# Fitting an antibody to a helix with charged and oily neighbours

How does a binder cover a surface where charged side chains sit right beside oily ones? Shielding the oily groups from water is favourable, but a charge buried along with them needs a polar partner. That is the problem posed by this site on a DUF3253 domain-containing protein from Flavobacteriales, formed by a helix, a strand and nearby loops. Our binder is an antibody Fv. Every structure and binding effect here is computed rather than measured.

Target sequence: MKNISTTIMKFAESRGLEKTFCPSEVARELFPETWRKEMERVRLEADKLVKAKKIEVVQKGVVQSKLPSQLTGPIRLRISHN

Starting design: VH: QVQLQESGPGLVKPSETLSLTCTVSGGSNPISGYSWGWIRQPPGKGLEWIGSILFNGYPFYNPSLKSRVTISVDTSKNQFSLKMNSMTAADTAVYYCARLNFKPRSKKNDHGLKPFDYWGQGTLVTVSS VL: QSALTQPPSVSGAPGQRVAISCTGSSANIGAGEDVHWYQQLPRTAPKLLIYGNDKRPSGVPDRFSGSQSGTSASLVITGLQPEDEADYFCQSFNRTLWAAVFGTGTKVTVL

Predicted structure:
Amino acid sequence: MKNISTTIMKFAESRGLEKTFCPSEVARELFPETWRKEMERVRLEADKLVKAKKIEVVQKGVVQSKLPSQLTGPIRLRISHN
Amino acid sequence: QVQLQESGPGLVKPSETLSLTCTVSGGSNPISGYSWGWIRQPPGKGLEWIGSILFNGYPFYNPSLKSRVTISVDTSKNQFSLKMNSMTAADTAVYYCARLNFKPRSKKNDHGLKPFDYWGQGTLVTVSS
Amino acid sequence: QSALTQPPSVSGAPGQRVAISCTGSSANIGAGEDVHWYQQLPRTAPKLLIYGNDKRPSGVPDRFSGSQSGTSASLVITGLQPEDEADYFCQSFNRTLWAAVFGTGTKVTVL
């Protein structure tokens, strides 16, 4: 199984403390031909990392309290500062 | 100003577990906002990255060592640690801890490939039967 | 894991110019990953010398310079000094494996 969680954290470290990245960047890296179909899985794995306080989810420039899978429309992820 | 210092045993028997600690000093919360790495150097040879850990506790490991390595961080003690199981003579090396500095990003192809900007002095670990 | 390839040794007289190559692949330097350089004096820890291909930390003399092109990088020392006698390592990353990759190391000898 390709490691979605590890890849999310690679992007988080790569972008540093302030820049965000899109979950689709993760999906495109791991599943270049089927990435659209994998977007729900990527959001579900991101949920786990948000719950573990490793990342935070941002929508329209604002950190969200809902989990990545609970949000509609474009979201972005960033390393969490705690 | 940041300083790193390795501590742990200098001699390990074959098949046993190596346990090293790196203490970070300089400033009020020196762990936060960085990644922290372990690198080793066999005598007379080059540098090998063992793994690193984000300040929030998420580790990354060298795939060739991953099965026997655990890295952890304790921010309350300003320490991070290395455990390496099943040591053999091939694991004899100087072990360094080092800081991996996050750089500000301003372009799309700026990435988190950061230098190790501060190093501990290193500690020799000998695996001897 | 392929290390970045460096010549085992280079030498020069005081005042001369030496260049150290660092050859990677499409998996690291060729994928756009930065190259960093470290100086390791005998029996000491490595010290950051060049980062981000061509940038010097505070305290590093301007006779040290770095560059990157294609799948390779280069460290140049001009005005070679006796204290420059050391081992030099390049370092990049494999983005797919998220693994730091060091070069094989180059011993610089001052004649």

Numbering runs sequentially along each chain, with no antibody scheme applied. Binder residues carry the label VH or VL, and unlabelled residues belong to the target. Each step makes an edit to the best design so far, which we call the baseline.

## Around Lys54 and Glu13

We begin with VH N56W in CDR-H2. The asparagine rests against Lys54 and hydrogen bonds with it, using the backbone of each partner. In the N56W variant, predicted recognition of the target is far poorer. No reliable binding pose emerges, so we can only infer that a bulky ring cannot replace this compact polar fit.

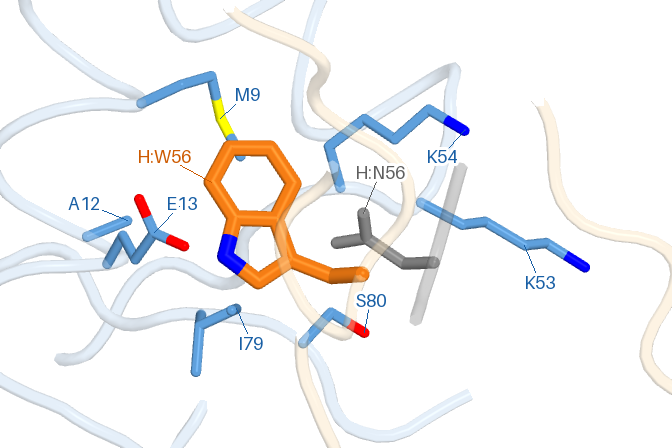
VH N56W laid onto the earlier design's pose near Lys53, Lys54 and Ile79, with the old side chain gray, the new one orange and target residues blue. Throughout, dashed lines are the polar contacts of just the one model drawn; some don't hold up in repeat predictions, and the text doesn't count them.

Next comes VH S35D in CDR-H1, where the serine hydrogen bonds to Glu13 on the helix. S35D renders the binder much less potent in the prediction. The aspartate puts a negative charge beside Glu13, and the pose shifts: VH Tyr58 loses its hydrogen bond to Thr6, and VH Asn56 no longer rests on Lys54. Repulsion between the acids is the likely cause.

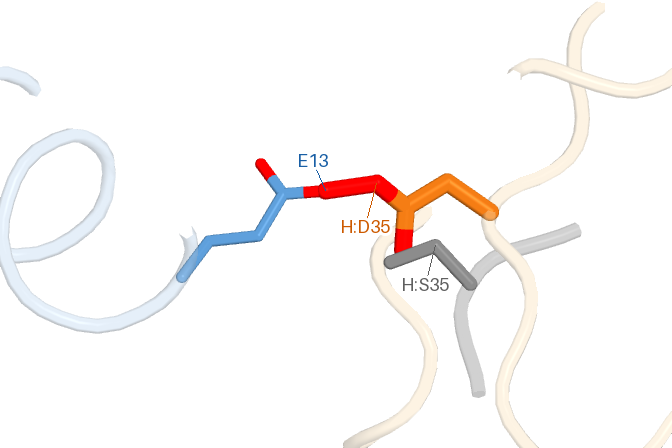
VH S35D with the target's Glu13.

At the same serine, with its bond to Glu13, we try VH S35Q. Once S35Q is introduced, the modelled interaction strengthens. Glutamine keeps the hydrogen bond and also lies against Glu13, so a longer neutral donor seems to fill the space better. VH Tyr58 trades its Thr6 bond for contact with Lys54, VH Phe102 reaches Ile79, and VL Trp98 leaves Ser14. This becomes the baseline.

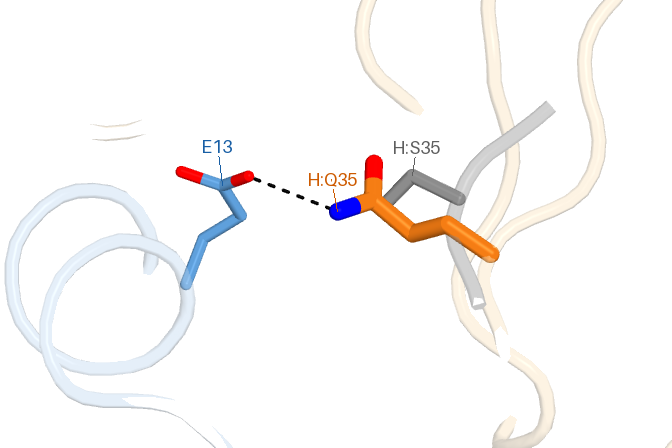
VH S35Q with the target's Glu13.

## CDR-H3 and the aromatic side chains

VH G112K changes a CDR-H3 glycine that only grazes Glu13 and Ser14. With G112K in place, the binder is predicted to underperform the baseline. The lysine finds no lasting partner, although VH His111 gains contact with Ser14 and VL Trp98 bonds to Glu13. A long, charged side chain may simply fit this part of the loop poorly.

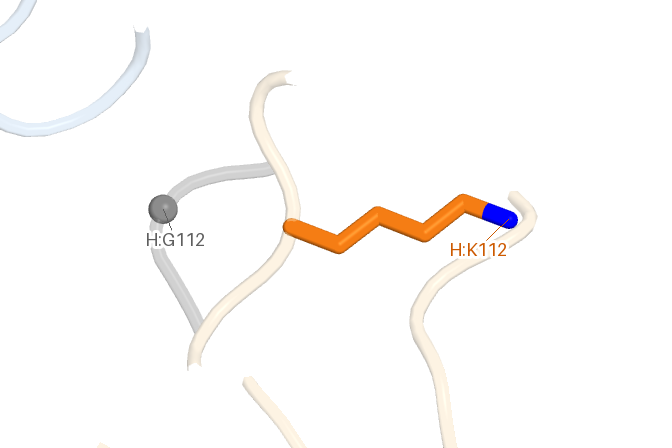
VH G112K, with the old binder laid onto the new pose and no target residue near enough to draw.

VH Y58F removes the hydroxyl from a CDR-H2 tyrosine lying against Met9 and Lys54. Computed binding goes down relative to the baseline. Phenylalanine keeps Met9 but loses Lys54, which suggests that the polar tip helps the ring sit beside the lysine.

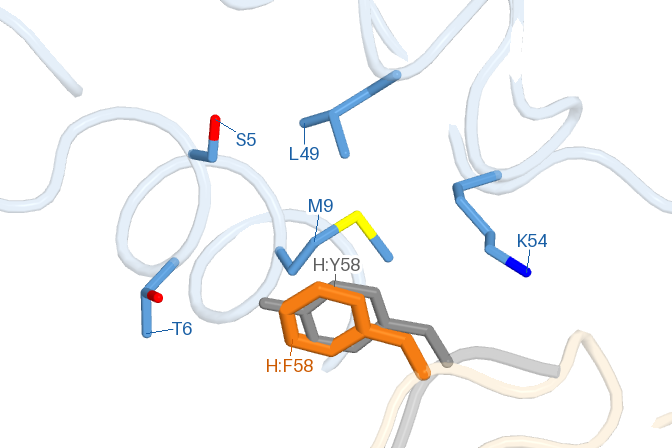
VH Y58F with Thr6, Met9, Leu49 and Lys54.

VH F55M replaces another CDR-H2 ring, this one covering Leu17 and Ile79. The variant's predicted affinity sinks far below the baseline. Methionine touches His81 instead, and VH Phe102 also loses Ile79; a new bond from VH Asn56 to the Ser80 backbone does not compensate. This oily patch appears to need a broad, rigid ring more than a flexible chain.

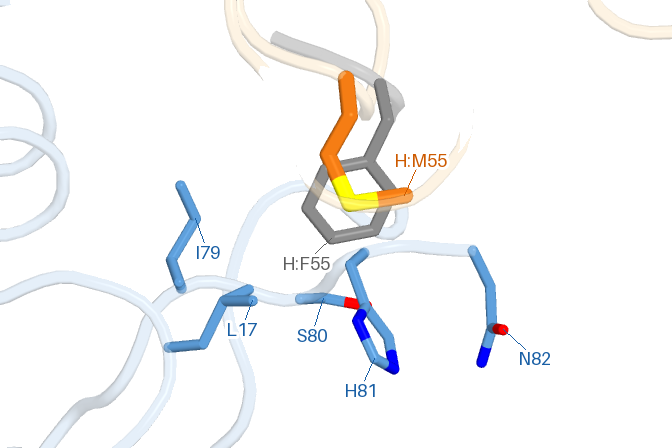
VH F55M with Leu17, Ile79, Ser80 and His81.

VH F60Y adds a hydroxyl to the CDR-H2 ring that sits on Met9, Lys10 and Glu13. In this variant, modelled recognition is much poorer. Tyrosine hydrogen bonds to Glu13 and the Met9 backbone, and VH Asn56 bonds to the Ser80 backbone, yet the ring keeps its close packing only with Lys10. The new bonds probably fail to repay the lost packing and the cost of taking a hydroxyl out of water.

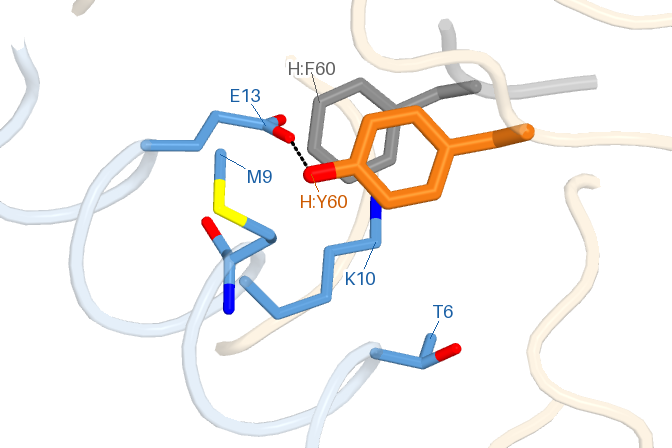
VH F60Y with Thr6, Met9, Lys10 and Glu13.

VH F102Y makes the same change in CDR-H3, where phenylalanine contacts Glu13, Gly16, Leu17 and Ile79. The edit is expected to render the binder less potent. Tyrosine keeps those neighbours, and VH His111 gains Ser14, so the contacts do not explain the loss. One possibility is a hydroxyl buried without a partner.

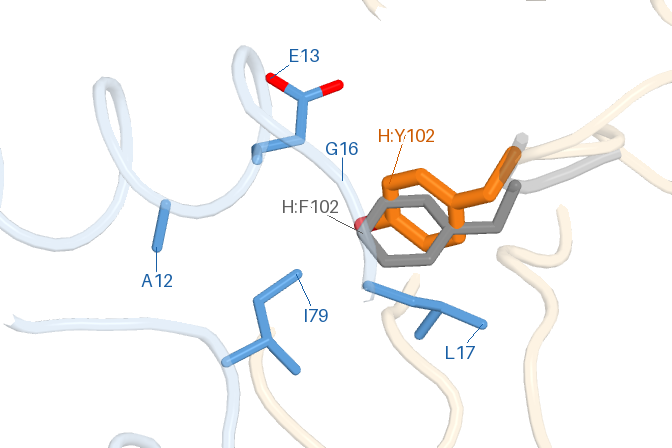
VH F102Y with Glu13, Gly16, Leu17 and Ile79.

VH F102P swaps that same ring, which spans Glu13 to Ile79, for proline. Once it is introduced, the predicted interaction weakens. Proline holds no consistent contact with the target, though the VH His111 backbone now bonds to Ser14. Together, the two edits suggest a preference for a large, wholly nonpolar side chain.

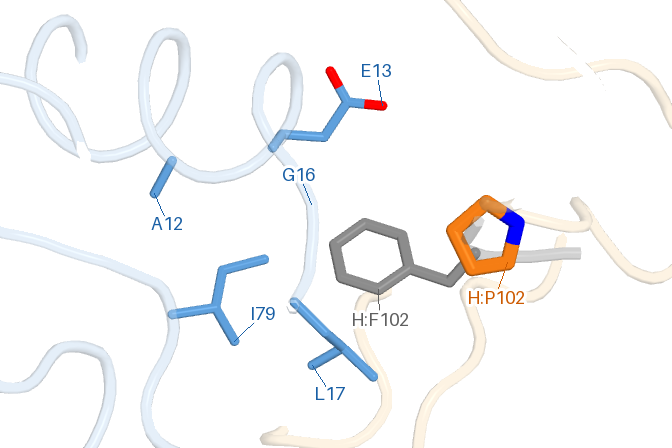
VH F102P with Glu13, Gly16, Leu17 and Ile79.

## The loops around the site

VH R105P changes a CDR-H3 arginine that just brushes Lys19. With R105P in place, the binder roughly matches the baseline in the prediction. Proline makes no stable contact, and the arginine presumably had little to lose in this design. The baseline keeps its arginine.

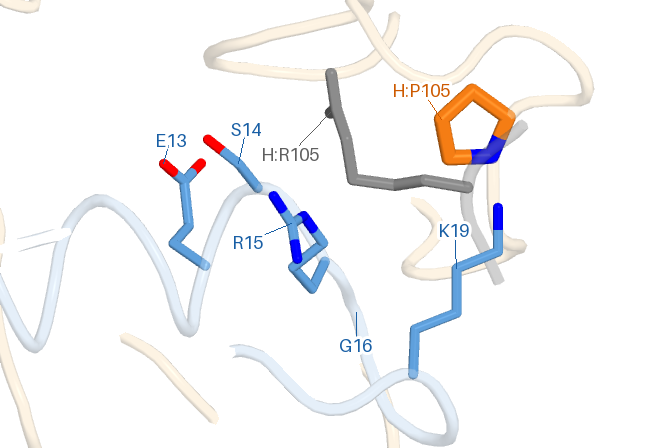
VH R105P with Arg15, Gly16 and Lys19.

VH N56L returns to the asparagine that hydrogen bonds with Lys54. Computed binding falls sharply against the baseline. As with tryptophan, there is no trustworthy pose. Leucine is close to asparagine in size, so bulk alone is an unlikely explanation; the common thread is probably the loss of the amide and the local geometry it supports.

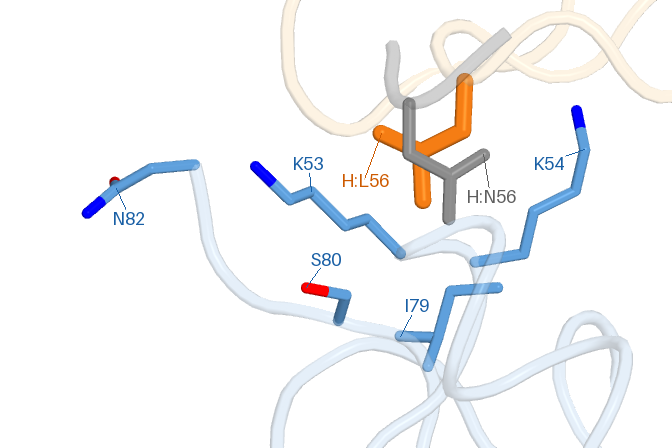
VH N56L with Lys53, Lys54, Ile79 and Ser80.

Next door, VH G57A adds a methyl group to a glycine that scarcely meets Lys54. Predicted affinity drops below the baseline. Alanine is just as marginal a contact, so the interface offers no explanation. The CDR-H2 loop may need a backbone shape that glycine adopts more easily.

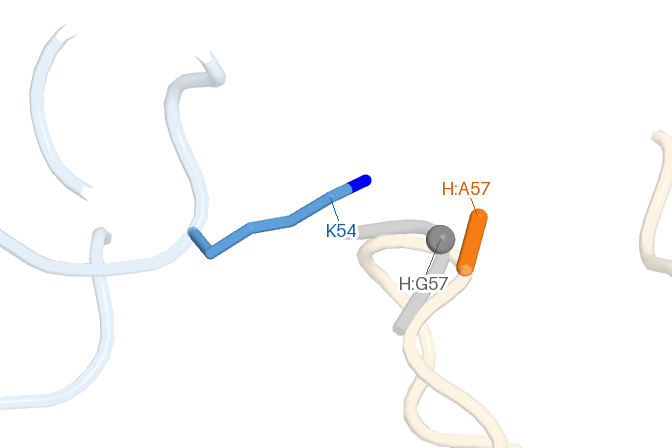
VH G57A with the target's Lys54.

VH G33I alters a CDR-H1 glycine in glancing contact with Leu17. In the G33I variant, recognition is predicted to be far poorer. Isoleucine hardly engages Leu17 either, and again the contacts leave the result unexplained. A branched side chain could strain or crowd the loop.

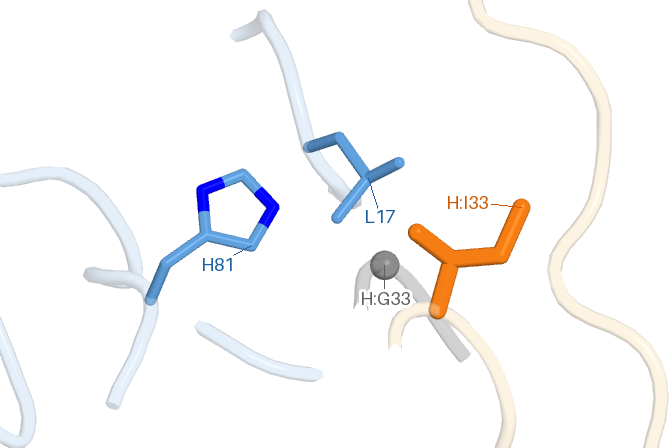
VH G33I with Leu17 and His81.

## Along the helix at Glu13 and Ser14

VH G112A revisits the glycine that skims Glu13 and Ser14. G112A renders the binder more potent in the model. Alanine forms a backbone-to-backbone hydrogen bond with Ser14, while VH Lys114 settles against Glu13 and VL Trp98 regains Ser14. A methyl group may steady the loop in a space that does not suit lysine. The edit joins VH S35Q in the baseline.

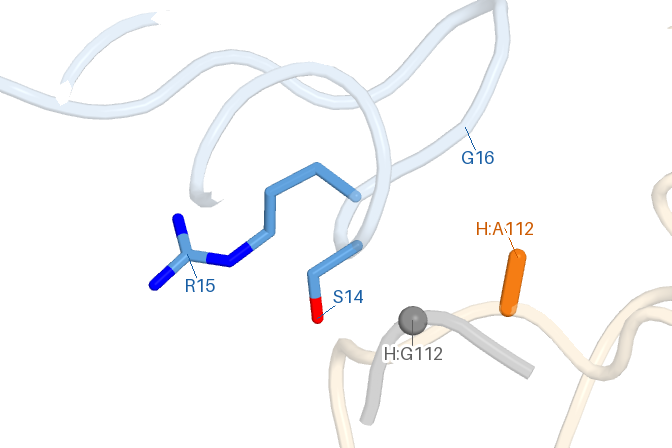
VH G112A near Ser14, Arg15 and Gly16, with the old binder laid onto the new pose.

VH K114R changes the CDR-H3 lysine that lies against Glu13 and forms a salt bridge with it. Once K114R is introduced, the computed interaction strengthens. Arginine keeps both contacts, and its flat guanidinium group may pair better with the carboxylate. Elsewhere in the loop, VH Lys103 meets Leu17 and VH Arg105 meets Arg15, though the latter pair's binder arginine also nears the like charge of Lys19. We carry this edit forward too.

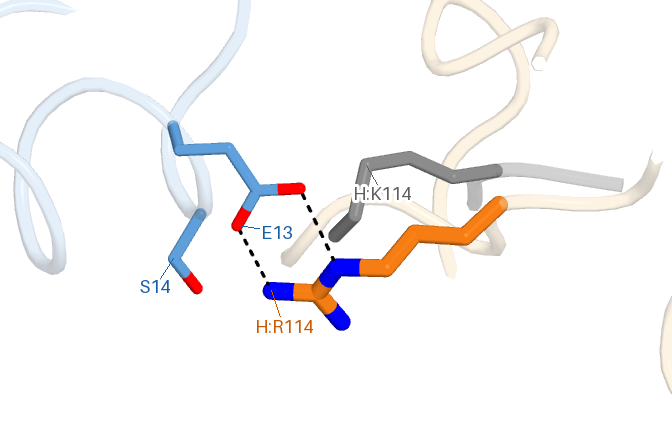
VH K114R with Glu13 and Ser14.

VH Q35S restores serine where glutamine bonds to and rests against Glu13. With Q35S in place, the binder is expected to underperform the baseline. Serine now hardly reaches Glu13, and VH Arg114 packs less closely there, despite new contacts from VH Phe60 to Lys10 and VH Phe102 to Glu13. Glutamine's reach seems to matter in this setting as well, and it stays.

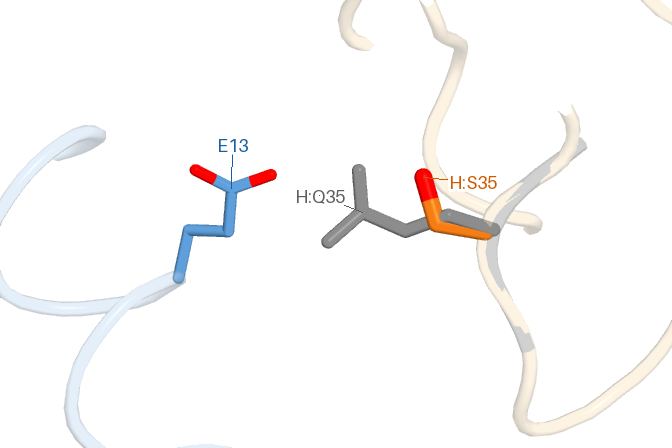
VH Q35S with the target's Glu13.

## What this target wants

The best design carries VH S35Q, G112A and K114R. It has a confidently modelled interface and is predicted to bind far better than the starting design.

Final design: VH: QVQLQESGPGLVKPSETLSLTCTVSGGSNPISGYQWGWIRQPPGKGLEWIGSILFNGYPFYNPSLKSRVTISVDTSKNQFSLKMNSMTAADTAVYYCARLNFKPRSKKNDHALRPFDYWGQGTLVTVSS VL: QSALTQPPSVSGAPGQRVAISCTGSSANIGAGEDVHWYQQLPRTAPKLLIYGNDKRPSGVPDRFSGSQSGTSASLVITGLQPEDEADYFCQSFNRTLWAAVFGTGTKVTVL

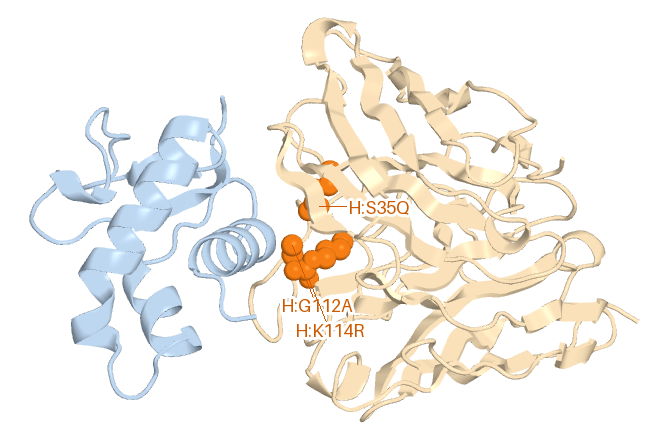
The final complex, with the target pale blue, the binder pale orange and side chains that differ from the start as orange spheres.

The predictions favor surrounding Glu13 with complementary partners: a long neutral donor at VH Gln35 and a positive charge at VH Arg114. At Ser14 they favor the small VH Ala112, which bonds through its backbone. VL Trp98 also bonds to Glu13, VH His111 bonds to Ser14, and VH Asp110 forms a salt bridge with Lys19, but no step tests these residues.

For the oily surfaces, the predictions favor plain aromatic rings: VH Phe55 and VH Phe102 over Leu17 and Ile79, and VH Phe60 over Met9. Beside Lys54 they favor the polar groups of VH Asn56 and VH Tyr58.

They argue against an acid facing Glu13, lysine at VH 112, hydrophobic replacements for VH Asn56, and added hydroxyls or lost rings at the phenylalanines tested. They also favor leaving VH Gly33 and VH Gly57 alone, however little these touch the target.